Biochemist: The target is a bacterial integrase SAM-like N-terminal domain-containing protein, possibly just one domain of it: MNNLTDREINEAKKRTKYIYPDNISHEHNDCIKIAYEWLDAQKKNKSQTTKRFMLKHYIQEWSGKYISTSDVEVAATLHPEINGQYPFYNISSRLTEPSVSRLENIGEPEHSNTNRNKHKSEIYKLHE

The starting binder is a nanobody: EVQLVESGGGLVQAGGSLRLSCVASGIDIEADKIAWYRQPPGNERDWVATIVLIHTASADSVKGRFTVSRDNAKNTLYLQMNSLEPEDTATYYCWDQWNEIWGQGTLVTVSS

Backbone model:
């Protein structure tokens, strides 16, 4: 658990270079905290991937919560090891399934989705 | 204008220590994402360490030996380098990731 504060998140929103600056969408700061935990679990490479990952979908399915592209972008902006621009970050293509214990202290966002039942552990090569 | 100015490089014996400084102007480093990179002679720049707000990370090759910190009152980022090895020889750069600004670099030479 990385203890992101609302102050840190709100400052990061001001600095995030959104890929769709006319279509920014944040439901709740907890969505950003969830995206941060998923990204933190991944192994980091020297350079950005050229593969187009389905990042927000992987995070939505893992967490069972609605996660926007904008949420992932702010989380990546905050993470000290992450470089790149959505969806091309310096994360390993050998994905690590984060432990669900990472979610225990994150509050429930106002908008939940039930995508948890679509979660497929087989997309992950490693598991926490 | 945003500027980053590195200092503190020099010649040091293997096993020694140095502290590098990166003085920022035109930004508040407390509210920014700033990193140390290094470029060994004839090689590409490699990531060393990053600080963003209270969160830090460093490359595996320097973990336990290098520590990144900042002094917000002086608007200065530091890199404390201990147990230096000849392979740490490089030009060390500050990088402001959010503003995409590099400093000019400070040379560190570690002799065996």
């Amino acid at each position: 658990m990385n203890n992101l504060t609302d102050r840190e998140i709100n400052e990061a929103k001001k600095r995030t270079k959104y890929i769709y600056p006319d279509n920014i969408s944040h439901e709740h700061n907890d969505c950003i905290k969830i995206a941060y935990e998923w990204l933190d679990a991944q192994k980091k490479n020297k350079s950005q991937t050229t593969k187009r990952f389905m990042l927000k979908h992987y995070i939505q399915e893992w967490s069972g919560k609605y996660i926007s592209t904008s949420d992932v972008e702010v989380a990546a902006t905050l993470h000290p090891e992450i470089n790149g621009q959505y969806p091309f970050y310096n994360i390993s293509s050998r994905l690590t399934e984060p432990s669900v214990s990472r979610l225990e202290n994150i509050g429930e966002p106002e908008h939940s989705n039930t995508n948890r039942n679509k979660h497929k552990s087989e997309i992950y090569k490693l598991h926490e | 204008e945003v500027q980053l100015v590195e200092s503190g490089g020099g010649l040091v014996q293997a096993g020694g220590s140095l502290r590098l400084s990166c003085v920022a102007s035109g930004i508040d480093i407390e509210a920014d994402k700033i990193a140390w990179y290094r470029q060994p002679p004839g090689n590409e720049r490699d990531w060393v360490a990053t600080i963003v707000l209270i969160h830090t990370a460093s490359a595996d090759s320097v973990k336990g030996r290098f520590t990144v910190s900042r002094d917000n009152a002086k608007n200065t980022l530091y890199l404390q380098m201990n147990s230096l090895e000849p392979e740490d020889t490089a030009t060390y750069y500050c990088w402001d990731q959010w503003n995409e600004i590099w400093g000019q670099g400070t040379l560190v030479t570690v002799s065996s």

Numbering each chain sequentially, without an antibody scheme, where do they meet?

Structural biologist: On the target's helices and loops. The binder's CDR1 faces target Glu11 and Arg15 and reaches the backbone around Ala76. CDR2 lies against target Glu8 and Pro80, CDR3 reaches target Lys17 and Asn83, and the framework meets target Lys46 and Glu81. Every structure and effect on binding here comes from computation, not experiment.

Biochemist: What do the binder mutations Leu53Gln and His55Lys do?

Structural biologist: Predicted affinity is about unchanged, so the start remains the working design. Gln53 keeps leucine's contact with target Glu8 and adds a hydrogen bond to its backbone. Lys55 leaves Glu8 but bonds to the target's Asn2 backbone, while binder Ala31 loses its bond to target Arg15. Gains and losses may cancel.

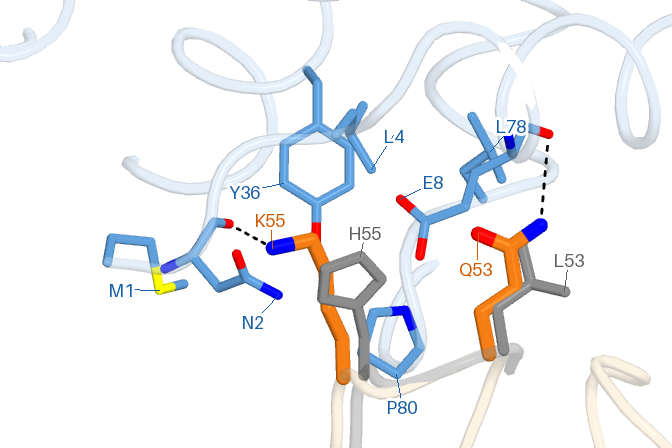
Leu53Gln and His55Lys near target Asn2, Glu8 and Pro80, with old side chains gray, new ones orange and target residues blue. The close-ups each come from a single predicted structure, whose polar contacts are dashed; the discussion ignores those that don't recur across predictions.

Biochemist: And Thr50Val with Gln97Ala?

Structural biologist: That pair is expected to reduce affinity greatly, and the binder cannot be placed reliably. Thr50 hydrogen-bonds to the target's Pro80 backbone, and Gln97 to its Ile82 backbone and Asn83. Neither new side chain can hydrogen-bond, so either could be responsible.

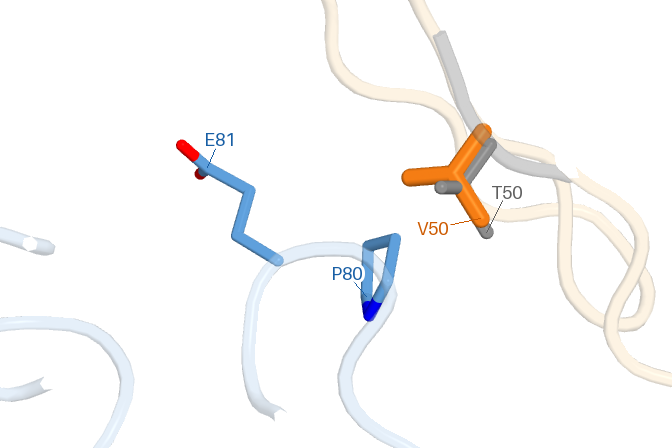
Thr50Val beside target Pro80 and Glu81.

Biochemist: What about Leu53Pro and Ile54Met?

Structural biologist: They come out far behind in the prediction. Both original residues rest against target Glu8, whereas the variant finds no convincing fit. Proline may distort CDR2 by restricting its backbone, though methionine could contribute.

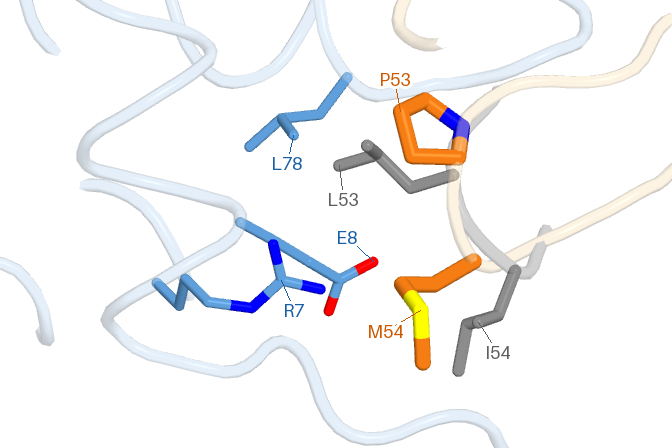
Leu53Pro and Ile54Met near target Arg7, Glu8 and Leu78.

Biochemist: How does Ala57Val with Glu100Tyr fare?

Structural biologist: It is far less likely to bind, by the model, and its placement is uncertain. Valine adds bulk where Ala57 meets target Pro80 and Glu81, and tyrosine removes the charge behind Glu100's salt bridge to target Lys17. Either might hurt.

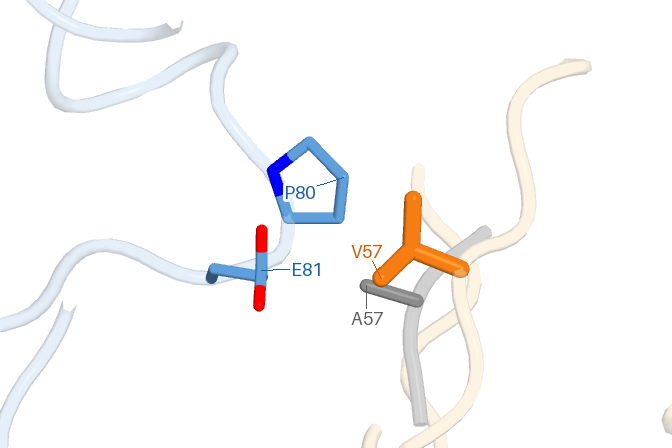
Ala57Val beside target Pro80 and Glu81.

Biochemist: And Thr56Ser with Ala57Asn?

Structural biologist: A large drop in affinity is expected, with no dependable structure. Thr56 only grazes target Pro80, while Ala57 sits directly against it, so I suspect the larger, polar asparagine, although this trial doesn't isolate it.

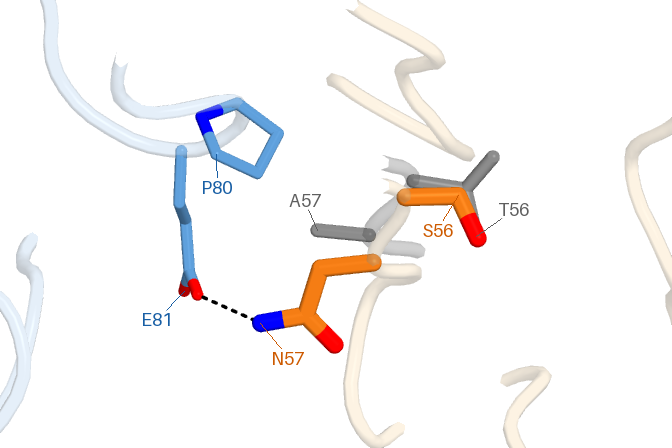
Thr56Ser and Ala57Asn near target Pro80 and Glu81.

Biochemist: What happens with Ala57Leu and Gln97Leu?

Structural biologist: The prediction puts them far behind and leaves the binding arrangement unresolved. Leu57 may crowd target Pro80 and Glu81, while the Leu97 side chain cannot reproduce glutamine's hydrogen bonds to target Ile82 and Asn83.

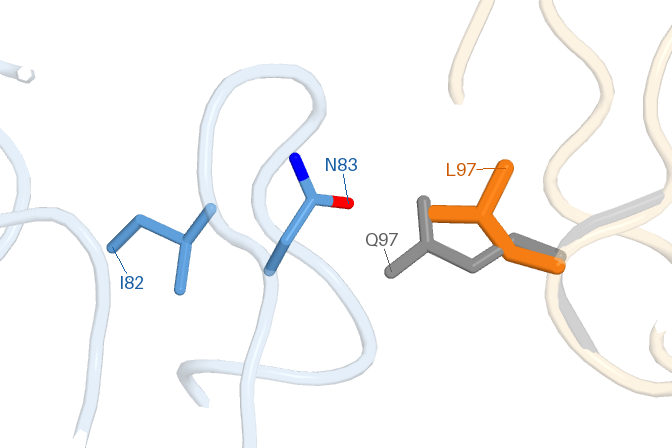
Gln97Leu near target Ile82 and Asn83, with the variant laid onto the earlier design's pose.

Biochemist: How about Val52Met with Thr56Arg?

Structural biologist: Binding becomes much less likely, by the model, and no clear orientation emerges. Compact Val52 nestles against target Leu78 and Pro80, where methionine may be too long. Arginine also brings bulk and charge to the interface's edge.

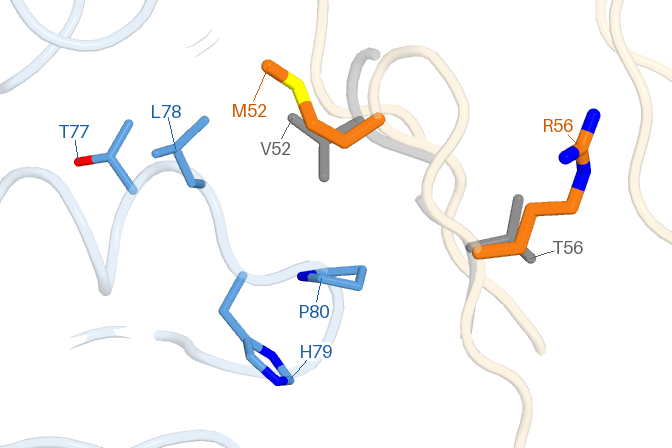
Val52Met and Thr56Arg near target Leu78 and Pro80.

Biochemist: And Ile54Ser with Thr56Ile?

Structural biologist: These are expected to enhance affinity greatly, and both enter the working design. Where Ile54 merely leans on target Glu8, Ser54 hydrogen-bonds to it through both backbone and side chain. A small hydroxyl group suits a carboxylate better than hydrocarbon does. Ile56, like threonine, hardly reaches target Pro80, so serine is the likelier cause, though not a proven one.

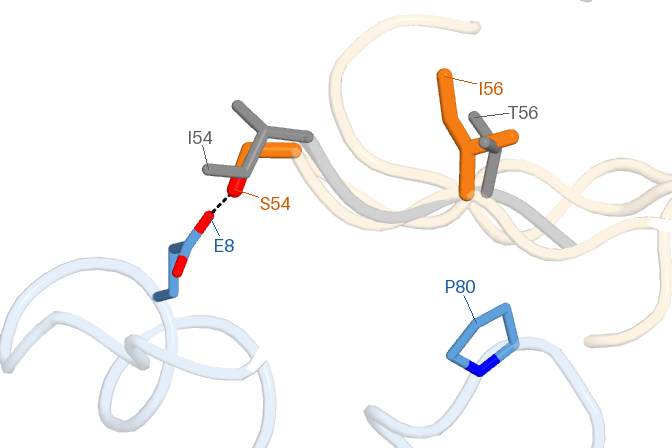
Ile54Ser and Thr56Ile with target Glu8 and Pro80.

Biochemist: From there, what do Asp32Tyr and Ile56Leu do?

Structural biologist: They come out about level in the prediction and aren't kept. Tyr32 lies against target Arg15 in place of aspartate's salt bridge, Leu56 stays peripheral, and binder Val52 picks up contact with target Leu78. The added packing may offset the lost charge pairing.

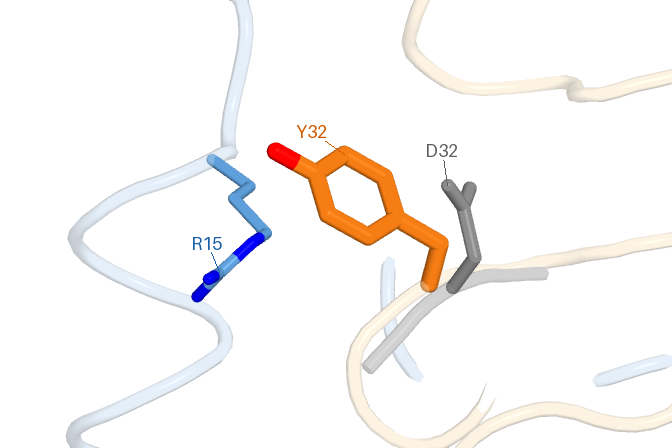
Asp32Tyr beside target Arg15.

Biochemist: What about His55Tyr with Gln97Tyr?

Structural biologist: That is expected to reduce affinity. Tyr55 preserves histidine's contacts with target Leu4, Glu8 and Pro80, but Tyr97 just rests against target Asn83, without glutamine's hydrogen bonds. Binder Ser54 also loses its backbone bond to Glu8. Those polar losses plausibly explain the setback.

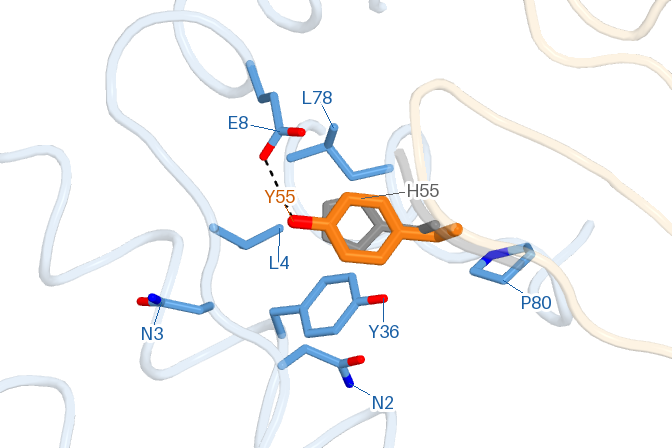
His55Tyr among target Leu4, Glu8 and Pro80.

Biochemist: And Ser54Asn with Ala57Trp?

Structural biologist: The variant falls far behind in the prediction, with no trustworthy placement. Asparagine may disturb serine's bonding to target Glu8, and tryptophan probably cannot fit where alanine meets target Pro80 and Glu81.

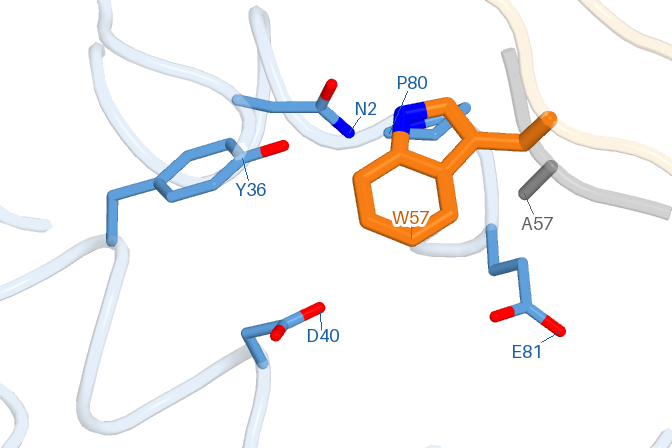
Ala57Trp near target Tyr36, Pro80 and Glu81.

Biochemist: How do Leu53Val and His55Asn compare?

Structural biologist: By the model, they make binding far less likely. Val53 still touches target Glu8, but Asn55 gives up histidine's contacts with target Leu4 and Glu8, bonding to target Tyr36 instead. Backbone bonds from binder Ala31 to target Arg15 and binder Ser54 to Glu8 also disappear. A looser hold around Glu8 may be the main cost.

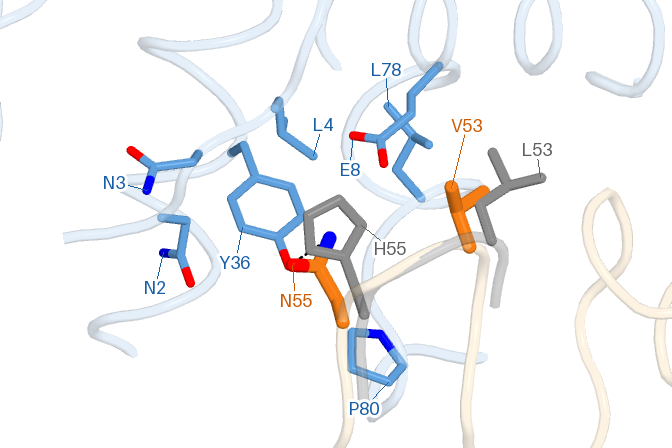
Leu53Val and His55Asn near target Leu4, Glu8, Tyr36 and Pro80.

Biochemist: What comes of Ala31Tyr with Gln97Asn?

Structural biologist: The pair comes out ahead in the prediction and joins the working design. Tyr31 trades alanine's backbone bond to target Arg15 for packing against target Glu11 and Arg15. The shorter Asn97 loses glutamine's hydrogen bonds and only brushes target Asn83. Perhaps the ring's broad surface outweighs that loss, but the contacts don't settle it.

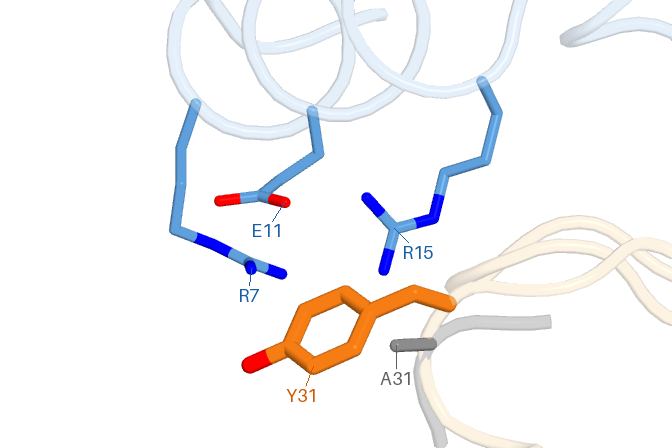
Ala31Tyr near target Arg7, Glu11 and Arg15.

Biochemist: And Asp32Glu alone?

Structural biologist: It is expected to enhance affinity and is carried forward. The salt bridge to target Arg15 persists, and binder Trp98 gains a hydrogen bond to the target's Thr77 backbone. Glutamate's extra reach may preserve the charge pair while letting neighbours settle more favorably.

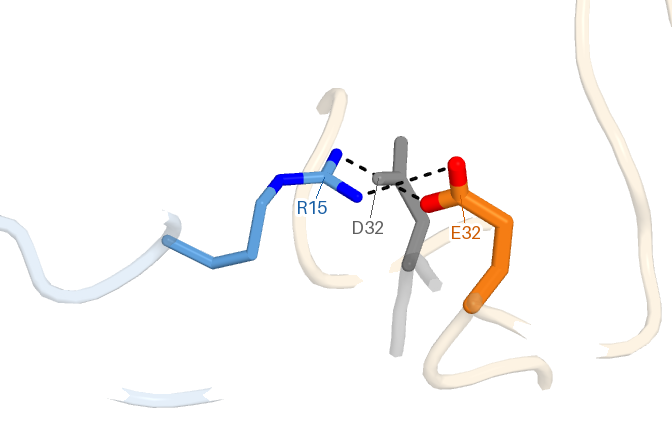
Asp32Glu beside target Arg15.

Biochemist: What about Ala57Val with Trp95Arg?

Structural biologist: Predicted affinity falls sharply. Val57 touches target Glu81 as well as Pro80, while Arg95 loses tryptophan's faint contact with target Asn83. Elsewhere, binder His55 leaves Pro80, and binder Lys33 loses its bond to the target's Ala76 backbone. Binder Asn97 also loses a hydrogen bond to Asn83 that is present in the working design. Valine may nudge the target loop away, though arginine could share the blame.

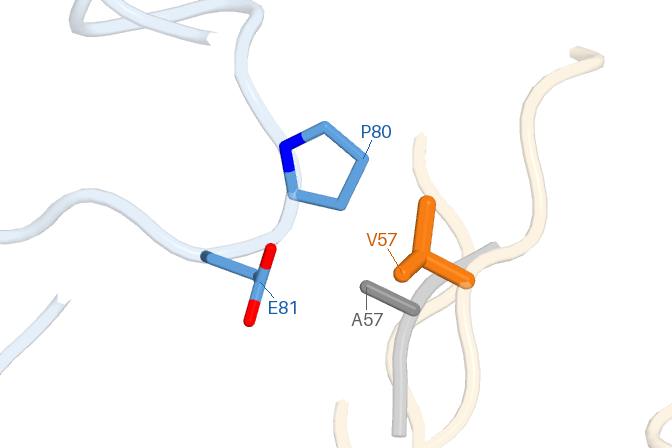
Ala57Val next to target Pro80 and Glu81.

Biochemist: And Trp95Leu by itself?

Structural biologist: It is about as likely to bind, by the model, so the working design stands. Leucine makes no lasting target contact, and the bonds from binder Tyr31 to target Arg15 and binder Lys33 to target Ala76 lapse. Apparently neither those bonds nor tryptophan's glancing touch on target Asn83 is essential.

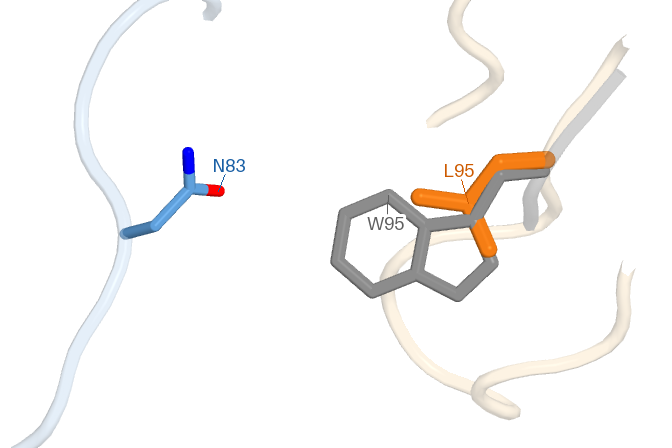
Trp95Leu near target Asn83.

Biochemist: What does Lys33Pro do?

Structural biologist: It is expected to reduce affinity severely, leaving no reliable complex. Lys33 lies against target Pro80 and hydrogen-bonds to the backbone of target Ala76, Thr77, His79 and Ile82. Its positive tip suits the carbonyl oxygens exposed where a helix ends. Proline cannot supply those bonds and may also bend CDR1.

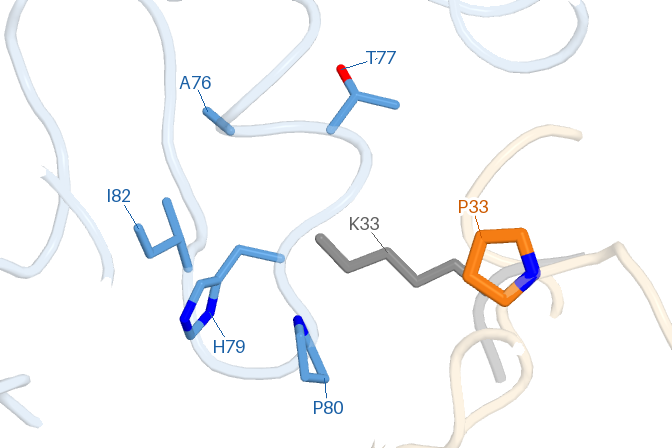
Lys33Pro among target Ala76, Thr77, His79, Pro80 and Ile82.

Biochemist: Which design is best overall?

Structural biologist: The one carrying Ala31Tyr, Asp32Glu, Ile54Ser, Thr56Ile and Gln97Asn, which comes out far ahead of the start in the prediction, with a confidently modelled interface: EVQLVESGGGLVQAGGSLRLSCVASGIDIEYEKIAWYRQPPGNERDWVATIVLSHIASADSVKGRFTVSRDNAKNTLYLQMNSLEPEDTATYYCWDNWNEIWGQGTLVTVSS

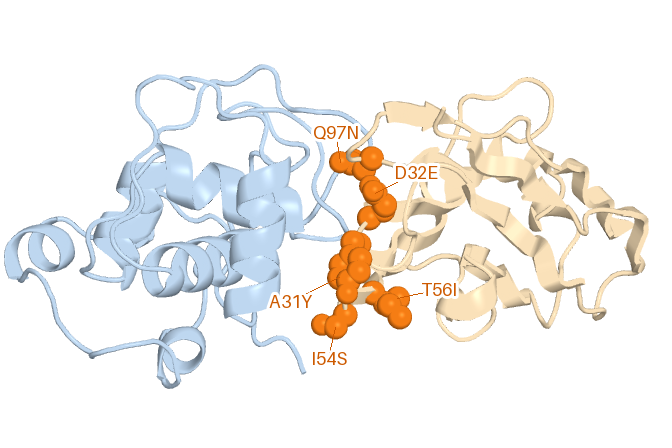
The final complex, with the target pale blue, the binder pale orange and side chains that differ from the start as orange spheres.

Biochemist: So what does this target want from a binder?

Structural biologist: The predictions favor lysine at binder position 33, reaching into the target's backbone at the helix end. Around target Pro80, they favor compact binder residues: Thr50, Val52 and Ala57. Every larger residue tried at 57 accompanies a large predicted loss, though always alongside another mutation.

Facing target Glu8, they favor a small hydrogen-bond donor at binder position 54, supported by His55. Near target Arg15, they favor binder Tyr31 and glutamate over aspartate at 32. In the binder's CDR3, an amide at 97 suits target Asn83, Trp98 spans target Arg15 and Thr77, and Glu100 pairs with target Lys17, although their individual contributions aren't isolated.

Binder positions 56 and 95 appear to tolerate some change. The predictions argue against proline at 33 and possibly 53, extra bulk against target Pro80, and giving up hydrogen bonds to target Glu8.